The target is a DUF86 domain-containing protein from Actinomycetes.

Target sequence: MSGKELRPDRHALLELDALLDQIARRRDAGNRTRYDTDADYRWVLHRLWIAVGNEAHAYTEAAGLHPLKVQPWGTLYRLRNVIAHTRLPDIDEDHVWRMTVMRLDSLRDTVRKHLN

Starting binder sequence: MDDPNLSNPKDRAVYDAFQLAHRVADEVPDEDQIPEYVELAMDVAVDALLAHSDLVTDDEIVRYTAMAAKVSKLGADIDEDEVRRRYARARRRR

Modelled complex:
Amino acid sequence: MSGKELRPDRHALLELDALLDQIARRRDAGNRTRYDTDADYRWVLHRLWIAVGNEAHAYTEAAGLHPLKVQPWGTLYRLRNVIAHTRLPDIDEDHVWRMTVMRLDSLRDTVRKHLN
Amino acid sequence: MDDPNLSNPKDRAVYDAFQLAHRVADEVPDEDQIPEYVELAMDVAVDALLAHSDLVTDDEIVRYTAMAAKVSKLGADIDEDEVRRRYARARRRR
């Protein structure tokens, strides 16, 4: 047992790192056409982005940060809220896919910097 | 950009411009400064893409810069005319 592994803010960052790795593996195994045509692939990515936003929120709570004002955590929590509360046909799938392919690596770097 | 091929020089140039813009936007110290940092991120993206003007057209620089700003701010509307003004300023500096 380690006292560092029990801290809630560090625990949230470790979960974020693992979830972003999961998204990265699925990004690497797919493409935009699969995202558009394979609902199982798309919905797993939706669920993973929801989990990322939930852990970003958990991090801000544990760190005493505002959940929407401090980036990138605010962006991740807003994305979670959009995916979780928007009717499926109305979800901006271009945005979700572009987060997955264009923003993911910078998010992974930021999480890892906070883990030190 | 939907399926970037990072071995392709054009795709790599666009991808790198997005990463630079995202890092700027993610460093905003508080919510009141988000618009200012998104504008700085747009300027950084325009400058990065102009360095590869042999690979991207003027219209592509405007469109990719708007996309980078949108992804940085999660769905905020980005005025392409504003991006064109930033592009024109950046081009005059070169």

All structures and effects on binding described here come from a structure prediction model, and none is measured in the laboratory.

## Trial 1: Position 71

What does the swap V71->N, in the binder's third helix, do to the starting design?

Prediction: It is predicted to be strongly deleterious. Binder V71 rests against target R98 and R103, whereas the N71 variant cannot be placed reliably on the target. Arginine has a hydrocarbon stem beneath its charged tip, which probably suits a nonpolar neighbour better than a polar amide. The starting design remains the template, the best design so far on which each trial builds.

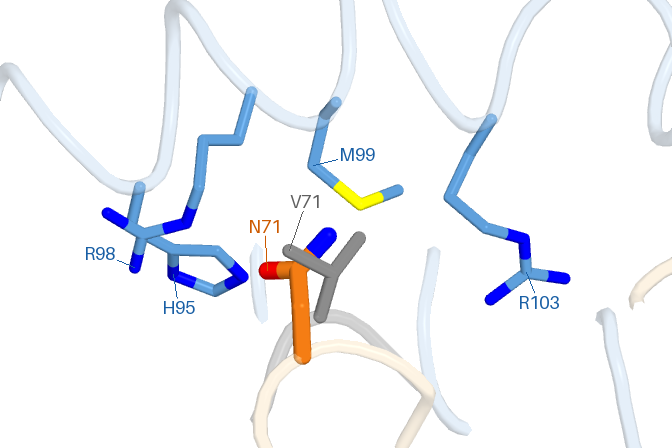
V71->N is shown with target H95, R98, M99 and R103, with the old side chain in gray, the new one in orange and the target's residues in blue. Throughout, dashed lines are the polar contacts of just the one model drawn; the text counts only contacts that most of the models share.

## Trial 2: Positions 3 and 18

How does the binder fare with D3->S in its opening loop and F18->I in its first helix?

Prediction: The pair brings a large predicted loss. In the template, D3 lies against target N31 and R32 and hydrogen-bonds to the R32 backbone, while binder F18 meets target M102. The variant has no dependable binding arrangement. Serine may be too short for that bond, and isoleucine lacks the aromatic face that pairs well with methionine, but the two effects cannot be separated.

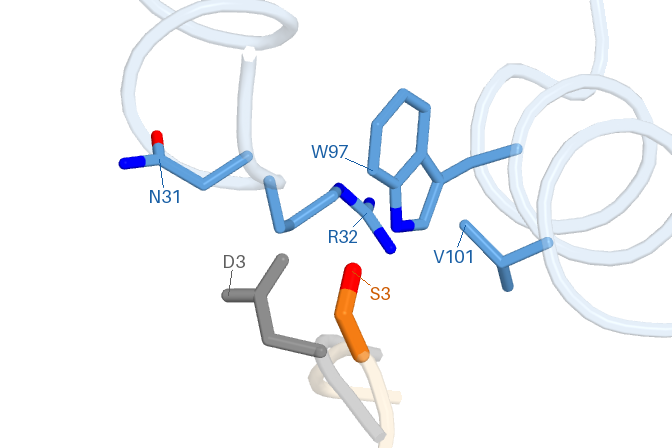
D3->S is shown with target N31, R32, W97 and V101.

## Trial 3: Positions 15, 71 and 74

What happens when Y15->D in the first helix joins V71->T in the third and L74->A in the loop beyond it?

Prediction: The variant scores far below the template. Binder Y15 normally touches target M102 and hydrogen-bonds to D105, binder V71 meets target R98 and R103, and binder L74 leans on target R78. After the swaps, the binder's placement is uncertain. All three remove nonpolar surface, and the new aspartate could also repel target D105.

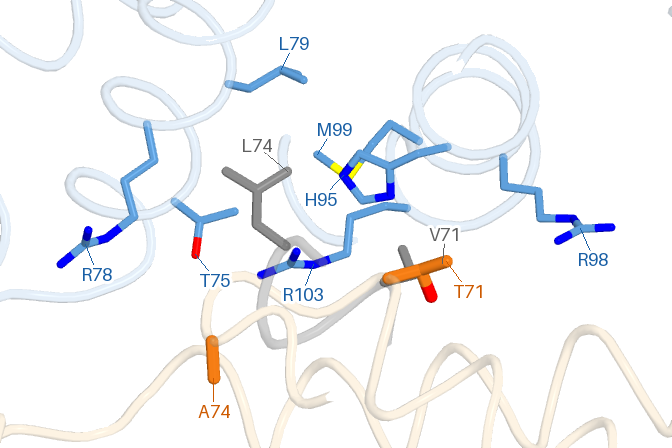
V71->T and L74->A are laid onto the template's pose, with target T75, R78, L79, H95, R98, M99 and R103.

## Trial 4: Positions 27, 29 and 74

What comes of E27->Q in the first helix, together with the loop swaps P29->E and L74->V?

Prediction: The combination is predicted to be beneficial. Binder position 27 has no lasting contact before or after, and the new E29 only grazes target V70. Where binder L74 meets just target R78, V74 nestles among T75, R78, L79 and H95, suggesting that the shorter branched side chain fits this patch better, although no trial isolates it.

Elsewhere, binder D2 gains contact with target W97, binder Q19 bonds to the target S106 backbone, and binder Y37 replaces V28 against target Q71. All three swaps enter the template.

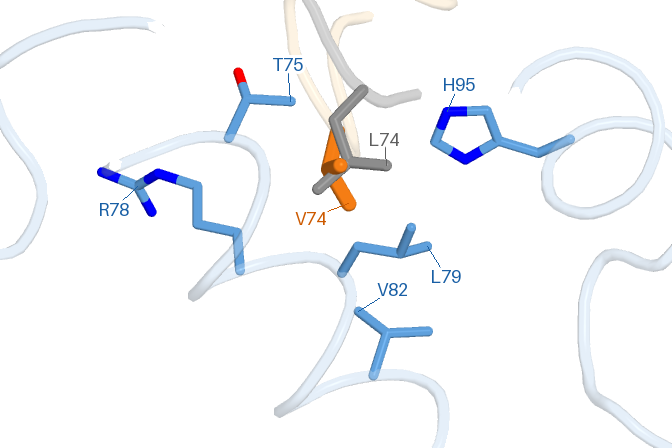
L74->V is shown with target T75, R78, L79, V82 and H95.

## Trial 5: Positions 18, 22 and 23

How do F18->K, H22->L and R23->H, all in the first helix, affect the binder?

Prediction: They are predicted to diminish binding sharply. In the template, F18 touches target M102, H22 touches target R103, and R23 forms a salt bridge with target D109. No trustworthy complex emerges for the variant. Plausible costs include placing a charge beside methionine and removing the positive partner of D109.

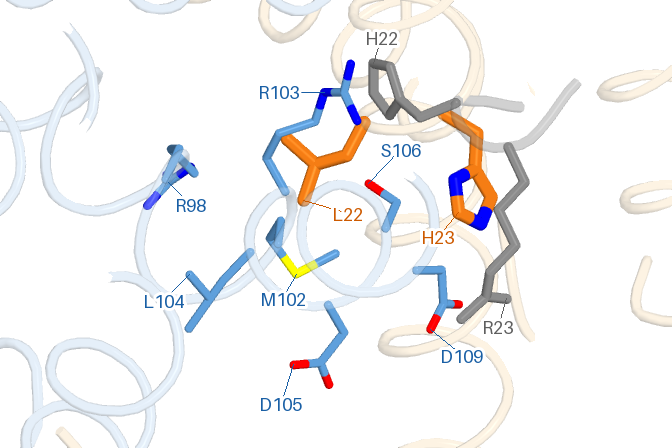
R23->H and H22->L are laid onto the template's pose, with target residues including M102, R103, S106 and D109.

## Trial 6: Position 67

What is the effect of M67->E in the third helix?

Prediction: This variant is predicted to bind worse. Binder M67 lies along target R98, and E67 keeps that contact while adding a salt bridge. However, binder Y37 loses target Q71 and R103, and binder Q19 loses its bond to the target S106 backbone. New contacts from binder P4 to target M102 and from binder V28 to target Q71 apparently do not compensate. An added salt bridge need not improve the interface as a whole, and the template keeps M67.

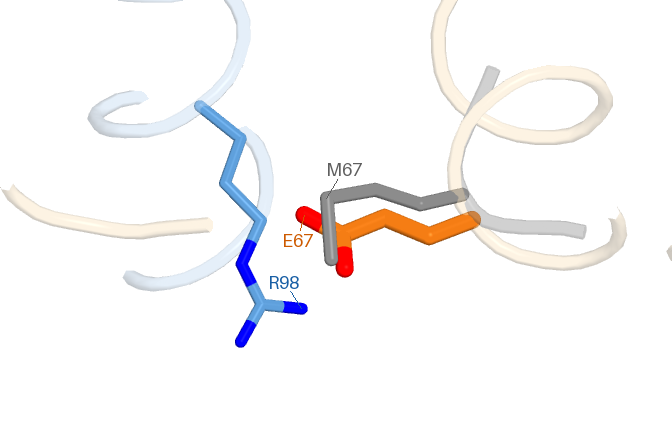
M67->E is shown beside target R98.

## Trial 7: Positions 3, 4 and 37

What if the opening loop takes D3->S and P4->A, and the second helix takes Y37->A?

Prediction: The result is a large predicted loss. Template D3 holds target N31 and R32, template P4 sits on target V101, and template Y37 touches target Q71 and hydrogen-bonds to R103. With these side chains trimmed, the model cannot settle on a placement. Losing proline may also loosen the loop.

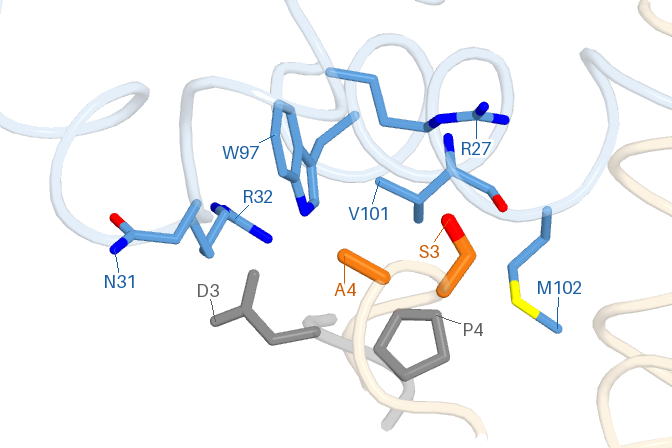
D3->S and P4->A are laid onto the template's pose, with target R27, N31, R32, W97, V101 and M102.

## Trial 8: Positions 15, 26 and 34

How does the binder respond to Y15->R and D26->Q in the first helix, plus I34->D in the second?

Prediction: It scores far below the template, with no reliable bound structure. Binder D26 normally touches target P72, forms a salt bridge with R103 and hydrogen-bonds to T110, and neutral glutamine cannot supply that charge pairing. The other swaps put charges where binder Y15 meets target M102 and D105 and where binder I34 meets target K69. Any of these could contribute.

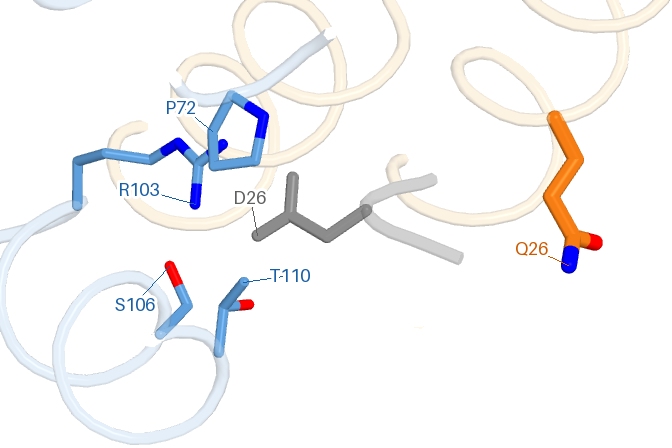
D26->Q is laid onto the template's pose, with target P72, R103, S106 and T110.

## Trial 9: Position 71

What does V71->Y do in the third helix?

Prediction: It is predicted to diminish binding greatly. In the current template, V71 sits against target M99 and R103, but with tyrosine the binder's position becomes doubtful. The rigid ring may be too bulky here. As with asparagine, a polar group may also be unwelcome beside the target's methionine.

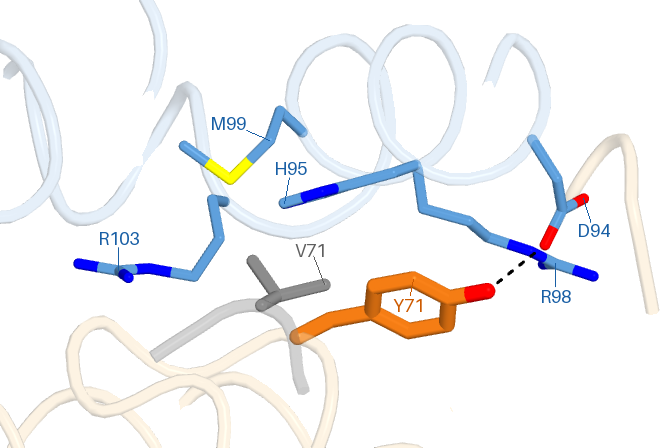
V71->Y is shown with target D94, H95, R98, M99 and R103.

## Trial 10: Positions 2 and 34

What follows from D2->F in the opening loop and I34->R in the second helix?

Prediction: The pair is predicted to be highly deleterious. Binder D2 forms salt bridges with target R32 and R98 and a backbone hydrogen bond with W97, while binder I34 touches target K69. The variant finds no convincing fit. Phenylalanine cannot pair with the arginines by charge, and the new arginine may repel target K69.

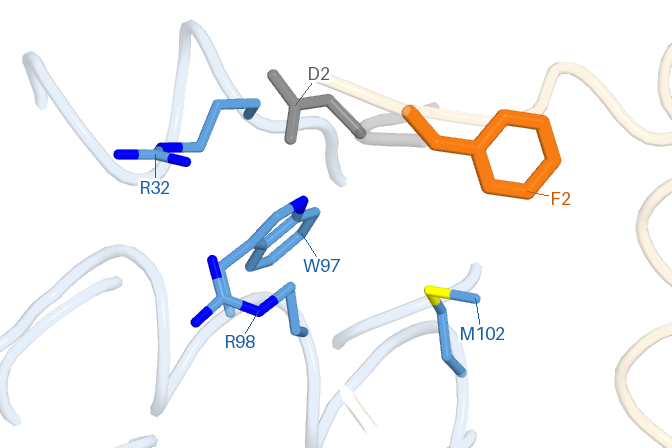
D2->F is shown with target R32, W97, R98 and M102.

## Trial 11: Positions 27 and 74

How do Q27->Y in the first helix and the loop swap V74->I compare with the template?

Prediction: They score far below it. Binder position 27 still makes no persistent contact, and I74 loses valine's hold on target T75, R78, L79 and H95. Binder D2 also stops packing against target W97, and binder Y37 leaves target Q71 and R103, although binder V28 regains Q71. Since leucine also reaches less of the patch than valine does, size may matter at position 74, but a role for Y27 cannot be excluded.

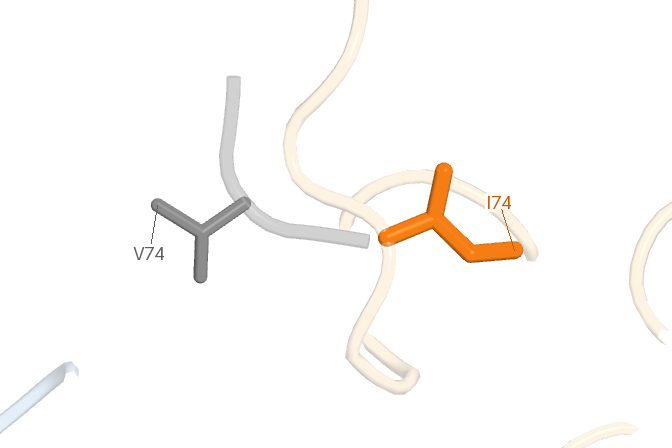
V74->I is shown with the old binder laid onto the new pose, where no target residue is near enough to be drawn.

## Trial 12: Positions 1, 3 and 23

What happens with M1->E and D3->W in the opening loop and R23->Y in the first helix?

Prediction: The variant is predicted to bind far worse. The template uses M1 against target M102, D3 against target N31 and R32, and R23 in a salt bridge with target D109. Each replacement changes the charge at one of these contacts, which may explain why the modelled complex becomes unreliable.

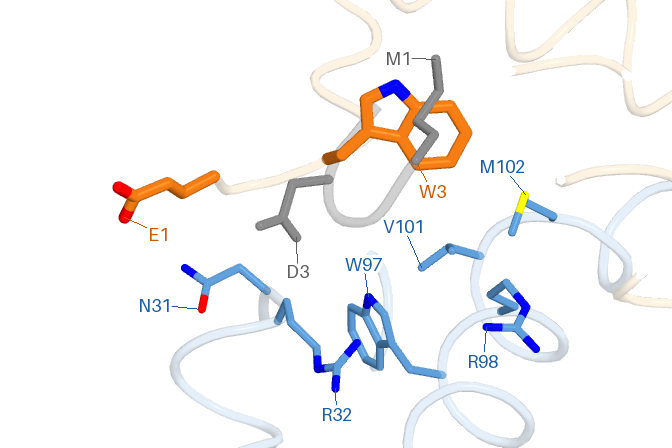
D3->W and M1->E are shown with target N31, R32, W97, R98, V101 and M102.

## Trial 13: Positions 2 and 18

What is the effect of pairing D2->Y in the opening loop with F18->Q in the first helix?

Prediction: A large predicted loss follows, and the binder's placement is unresolved. Tyrosine lacks the charge that links binder D2 to target R32 and R98, while glutamine replaces the ring resting on target M102 with a polar group. Either could be responsible, as neither position is changed alone.

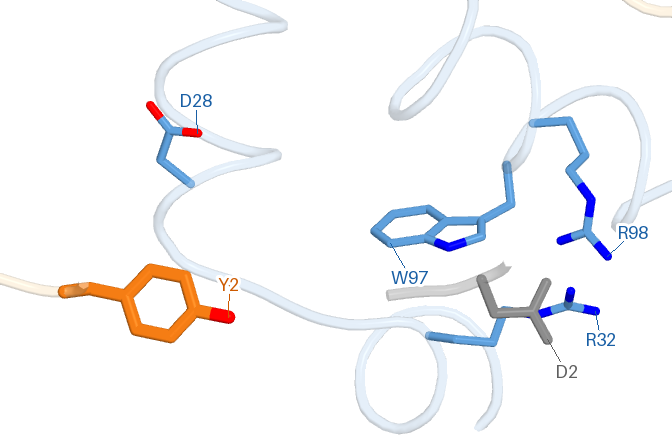
D2->Y is laid onto the template's pose, with target D28, R32, W97 and R98.

## Trial 14: Position 14

How does V14->Y in the first helix fare?

Prediction: It is predicted to be strongly deleterious. Binder V14 only brushes target M102, yet the tyrosine variant cannot be positioned with confidence. Crowding is possible, but so light a contact does not explain the size of the loss.

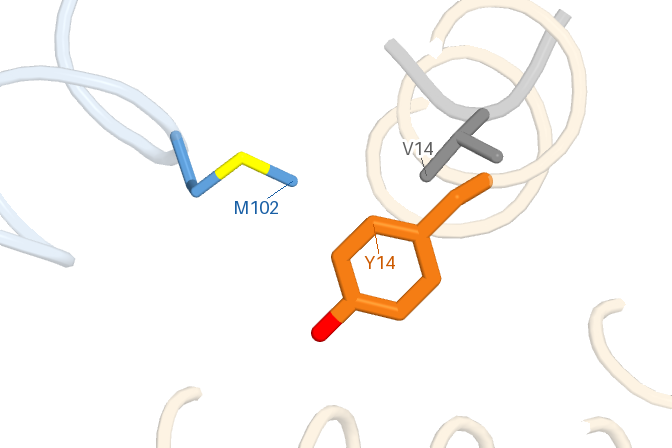
V14->Y is shown beside target M102.

## Trial 15: Positions 15, 26 and 67

What comes of Y15->F and D26->E in the first helix, with M67->R in the third?

Prediction: Together they are predicted to diminish binding severely, leaving no credible bound arrangement. Phenylalanine lacks the hydroxyl with which binder Y15 probably bonds to target D105. Glutamate keeps the charge of binder D26 but may overreach target R103 and T110. Arginine in place of binder M67 would bring a like charge beside target R98, so the two conservative swaps are not necessarily at fault.

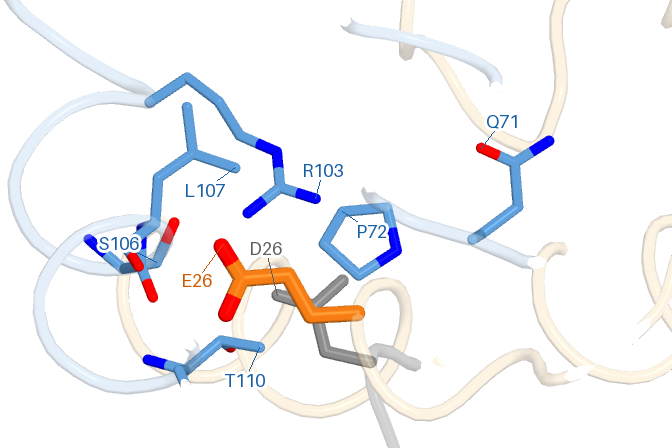
D26->E is laid onto the template's pose, with target Q71, P72, R103, S106, L107 and T110.

## Trial 16: Positions 1, 14 and 70

What if V14->Y is combined with M1->W in the opening loop and K70->I in the third helix?

Prediction: This design scores far below the template. Binder W1 keeps methionine's contact with target M102, but binder Y14 and I70 lose their predecessors' faint contacts with target M102 and H95, respectively. Binder F18 gains target R103, while binder D2 loses its salt bridge to target R98. That broken bridge may matter, though V14->Y already gives a large predicted loss alone.

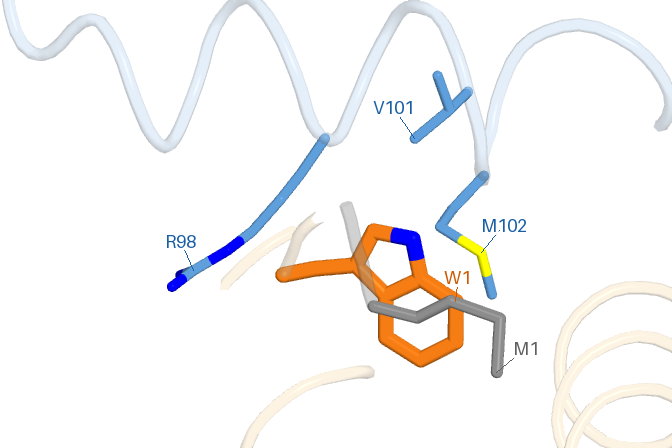
M1->W is shown with target R98, V101 and M102.

## Trial 17: Position 73

What does K73->F do in the loop after the third helix?

Prediction: It is predicted to boost binding greatly. Both side chains only skim target T75, so the local contact does not explain the gain. Elsewhere, binder H22 gains target S106, and binder V28 forms a backbone-to-backbone hydrogen bond with target Q71, hinting at a shift in how the binder sits.

There are apparent costs too. Binder D2 nears the like-charged target D94 and stops packing against W97, binder Q19 loses its bond to target S106, and binder Y37 leaves target Q71. F73 joins the template.

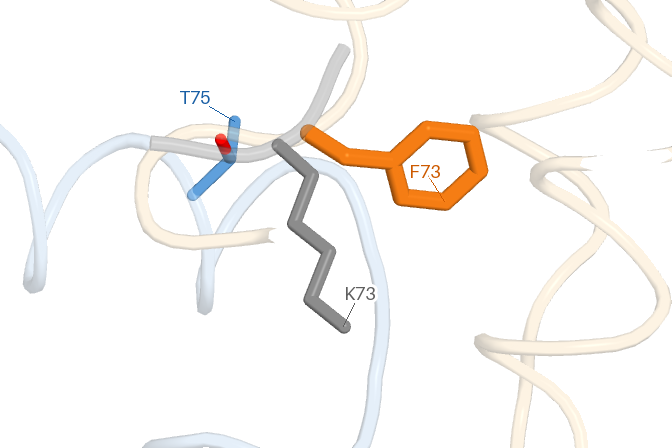
K73->F is shown beside target T75.

## Trial 18: Positions 39 and 71

How does the binder respond to E39->G in the second helix and V71->L in the third?

Prediction: The pair yields a predicted gain. Binder position 39 has no stable contact in either form. Binder L71 keeps valine's contacts with target R98 and M99 and its backbone hydrogen bond to R103, and also reaches M102. Leucine may add reach without the polarity of asparagine or the bulk of tyrosine, though its effect is not separated from that of G39.

Binder D2 is also no longer close to target D94, while binder M1 loses a backbone bond to target R98. Both swaps are carried into the template.

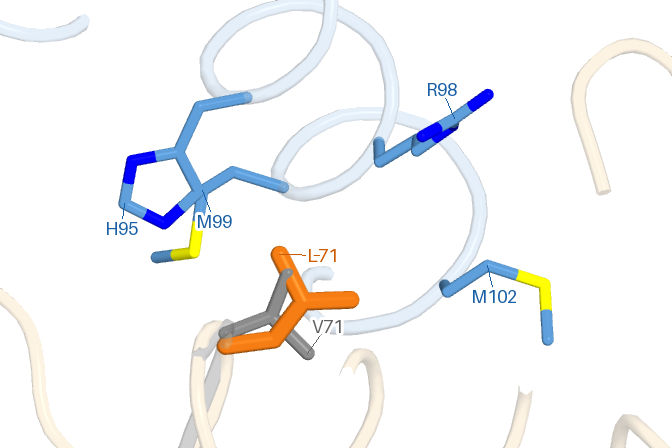
V71->L is shown with target H95, R98, M99 and M102.

## Trial 19: Positions 25, 29 and 67

What happens with A25->L in the first helix, E29->N in the following loop and M67->H in the third helix?

Prediction: The variant is predicted to bind much worse. Before and after, binder position 25 lightly touches target Q71, and position 29 lightly touches target K69 and V70. Binder H67 only grazes target R98, where methionine rests firmly.

Binder H22 also loses its bond to the target M102 backbone and its contact with S106, and binder K70 loses a backbone bond to target H95. These losses probably outweigh a new backbone bond from binder S72 to target T75, and the template stands.

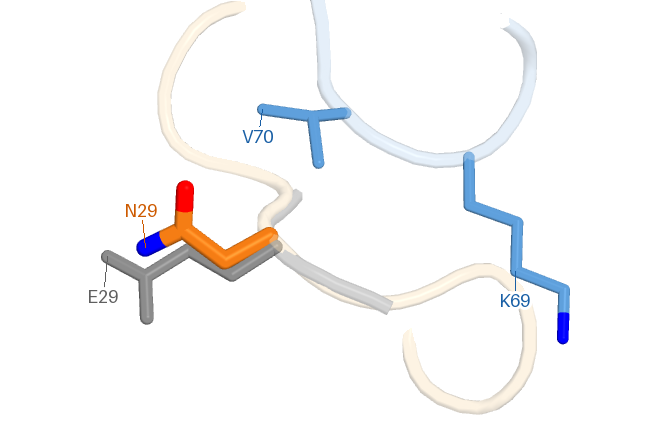
E29->N is shown with target K69 and V70.

## The overall best

Which design comes out on top?

The design from trial 18 is predicted to bind far better than the start and has a confidently modelled interface. It carries E27->Q, P29->E, E39->G, V71->L, K73->F and L74->V.

Final sequence: MDDPNLSNPKDRAVYDAFQLAHRVADQVEDEDQIPEYVGLAMDVAVDALLAHSDLVTDDEIVRYTAMAAKLSFVGADIDEDEVRRRYARARRRR

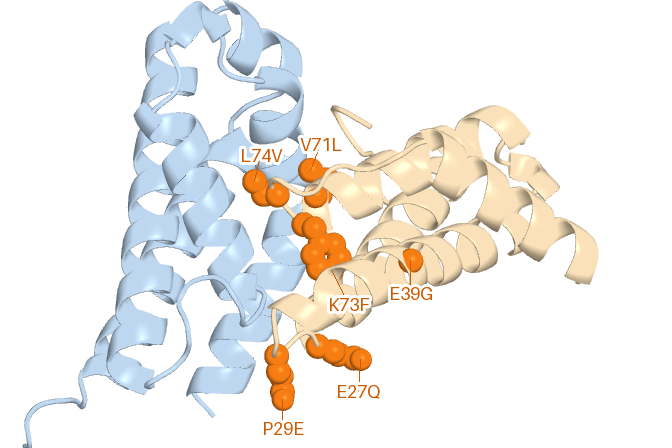
The whole final complex is shown with the target in pale blue, the binder in pale orange and the side chains that differ from the start as orange spheres.

## What the target wants

What do the predictions favor in a binder?

They favor nonpolar cover around target M102, supplied by binder M1, P4, Y15, F18 and L71. Position 71 appears to need a medium-sized aliphatic side chain, and position 74 a compact valine against target T75, R78, L79, H95 and M99. Methionine is preferred at binder position 67, alongside target R98. Phenylalanine is strongly preferred to lysine at position 73, despite little direct contact.

They also favor keeping the polar anchors: binder D2 with target R32 and R98, binder D3 with the target R32 backbone, binder Y15 with target D105, binder Q19 and H22 with the target M102 backbone, and binder D26 with target R103 and T110. Support for these comes from modelled contacts and combined swaps, so their individual weights are uncertain.

The clearest things to avoid in the binder are asparagine or tyrosine at 71, tyrosine at 14 and glutamate at 67, each predicted to be deleterious alone. More tentatively, the predictions argue against enlarging V74, removing the aromatic ring of F18, or giving up the aspartates at 2, 3 and 26.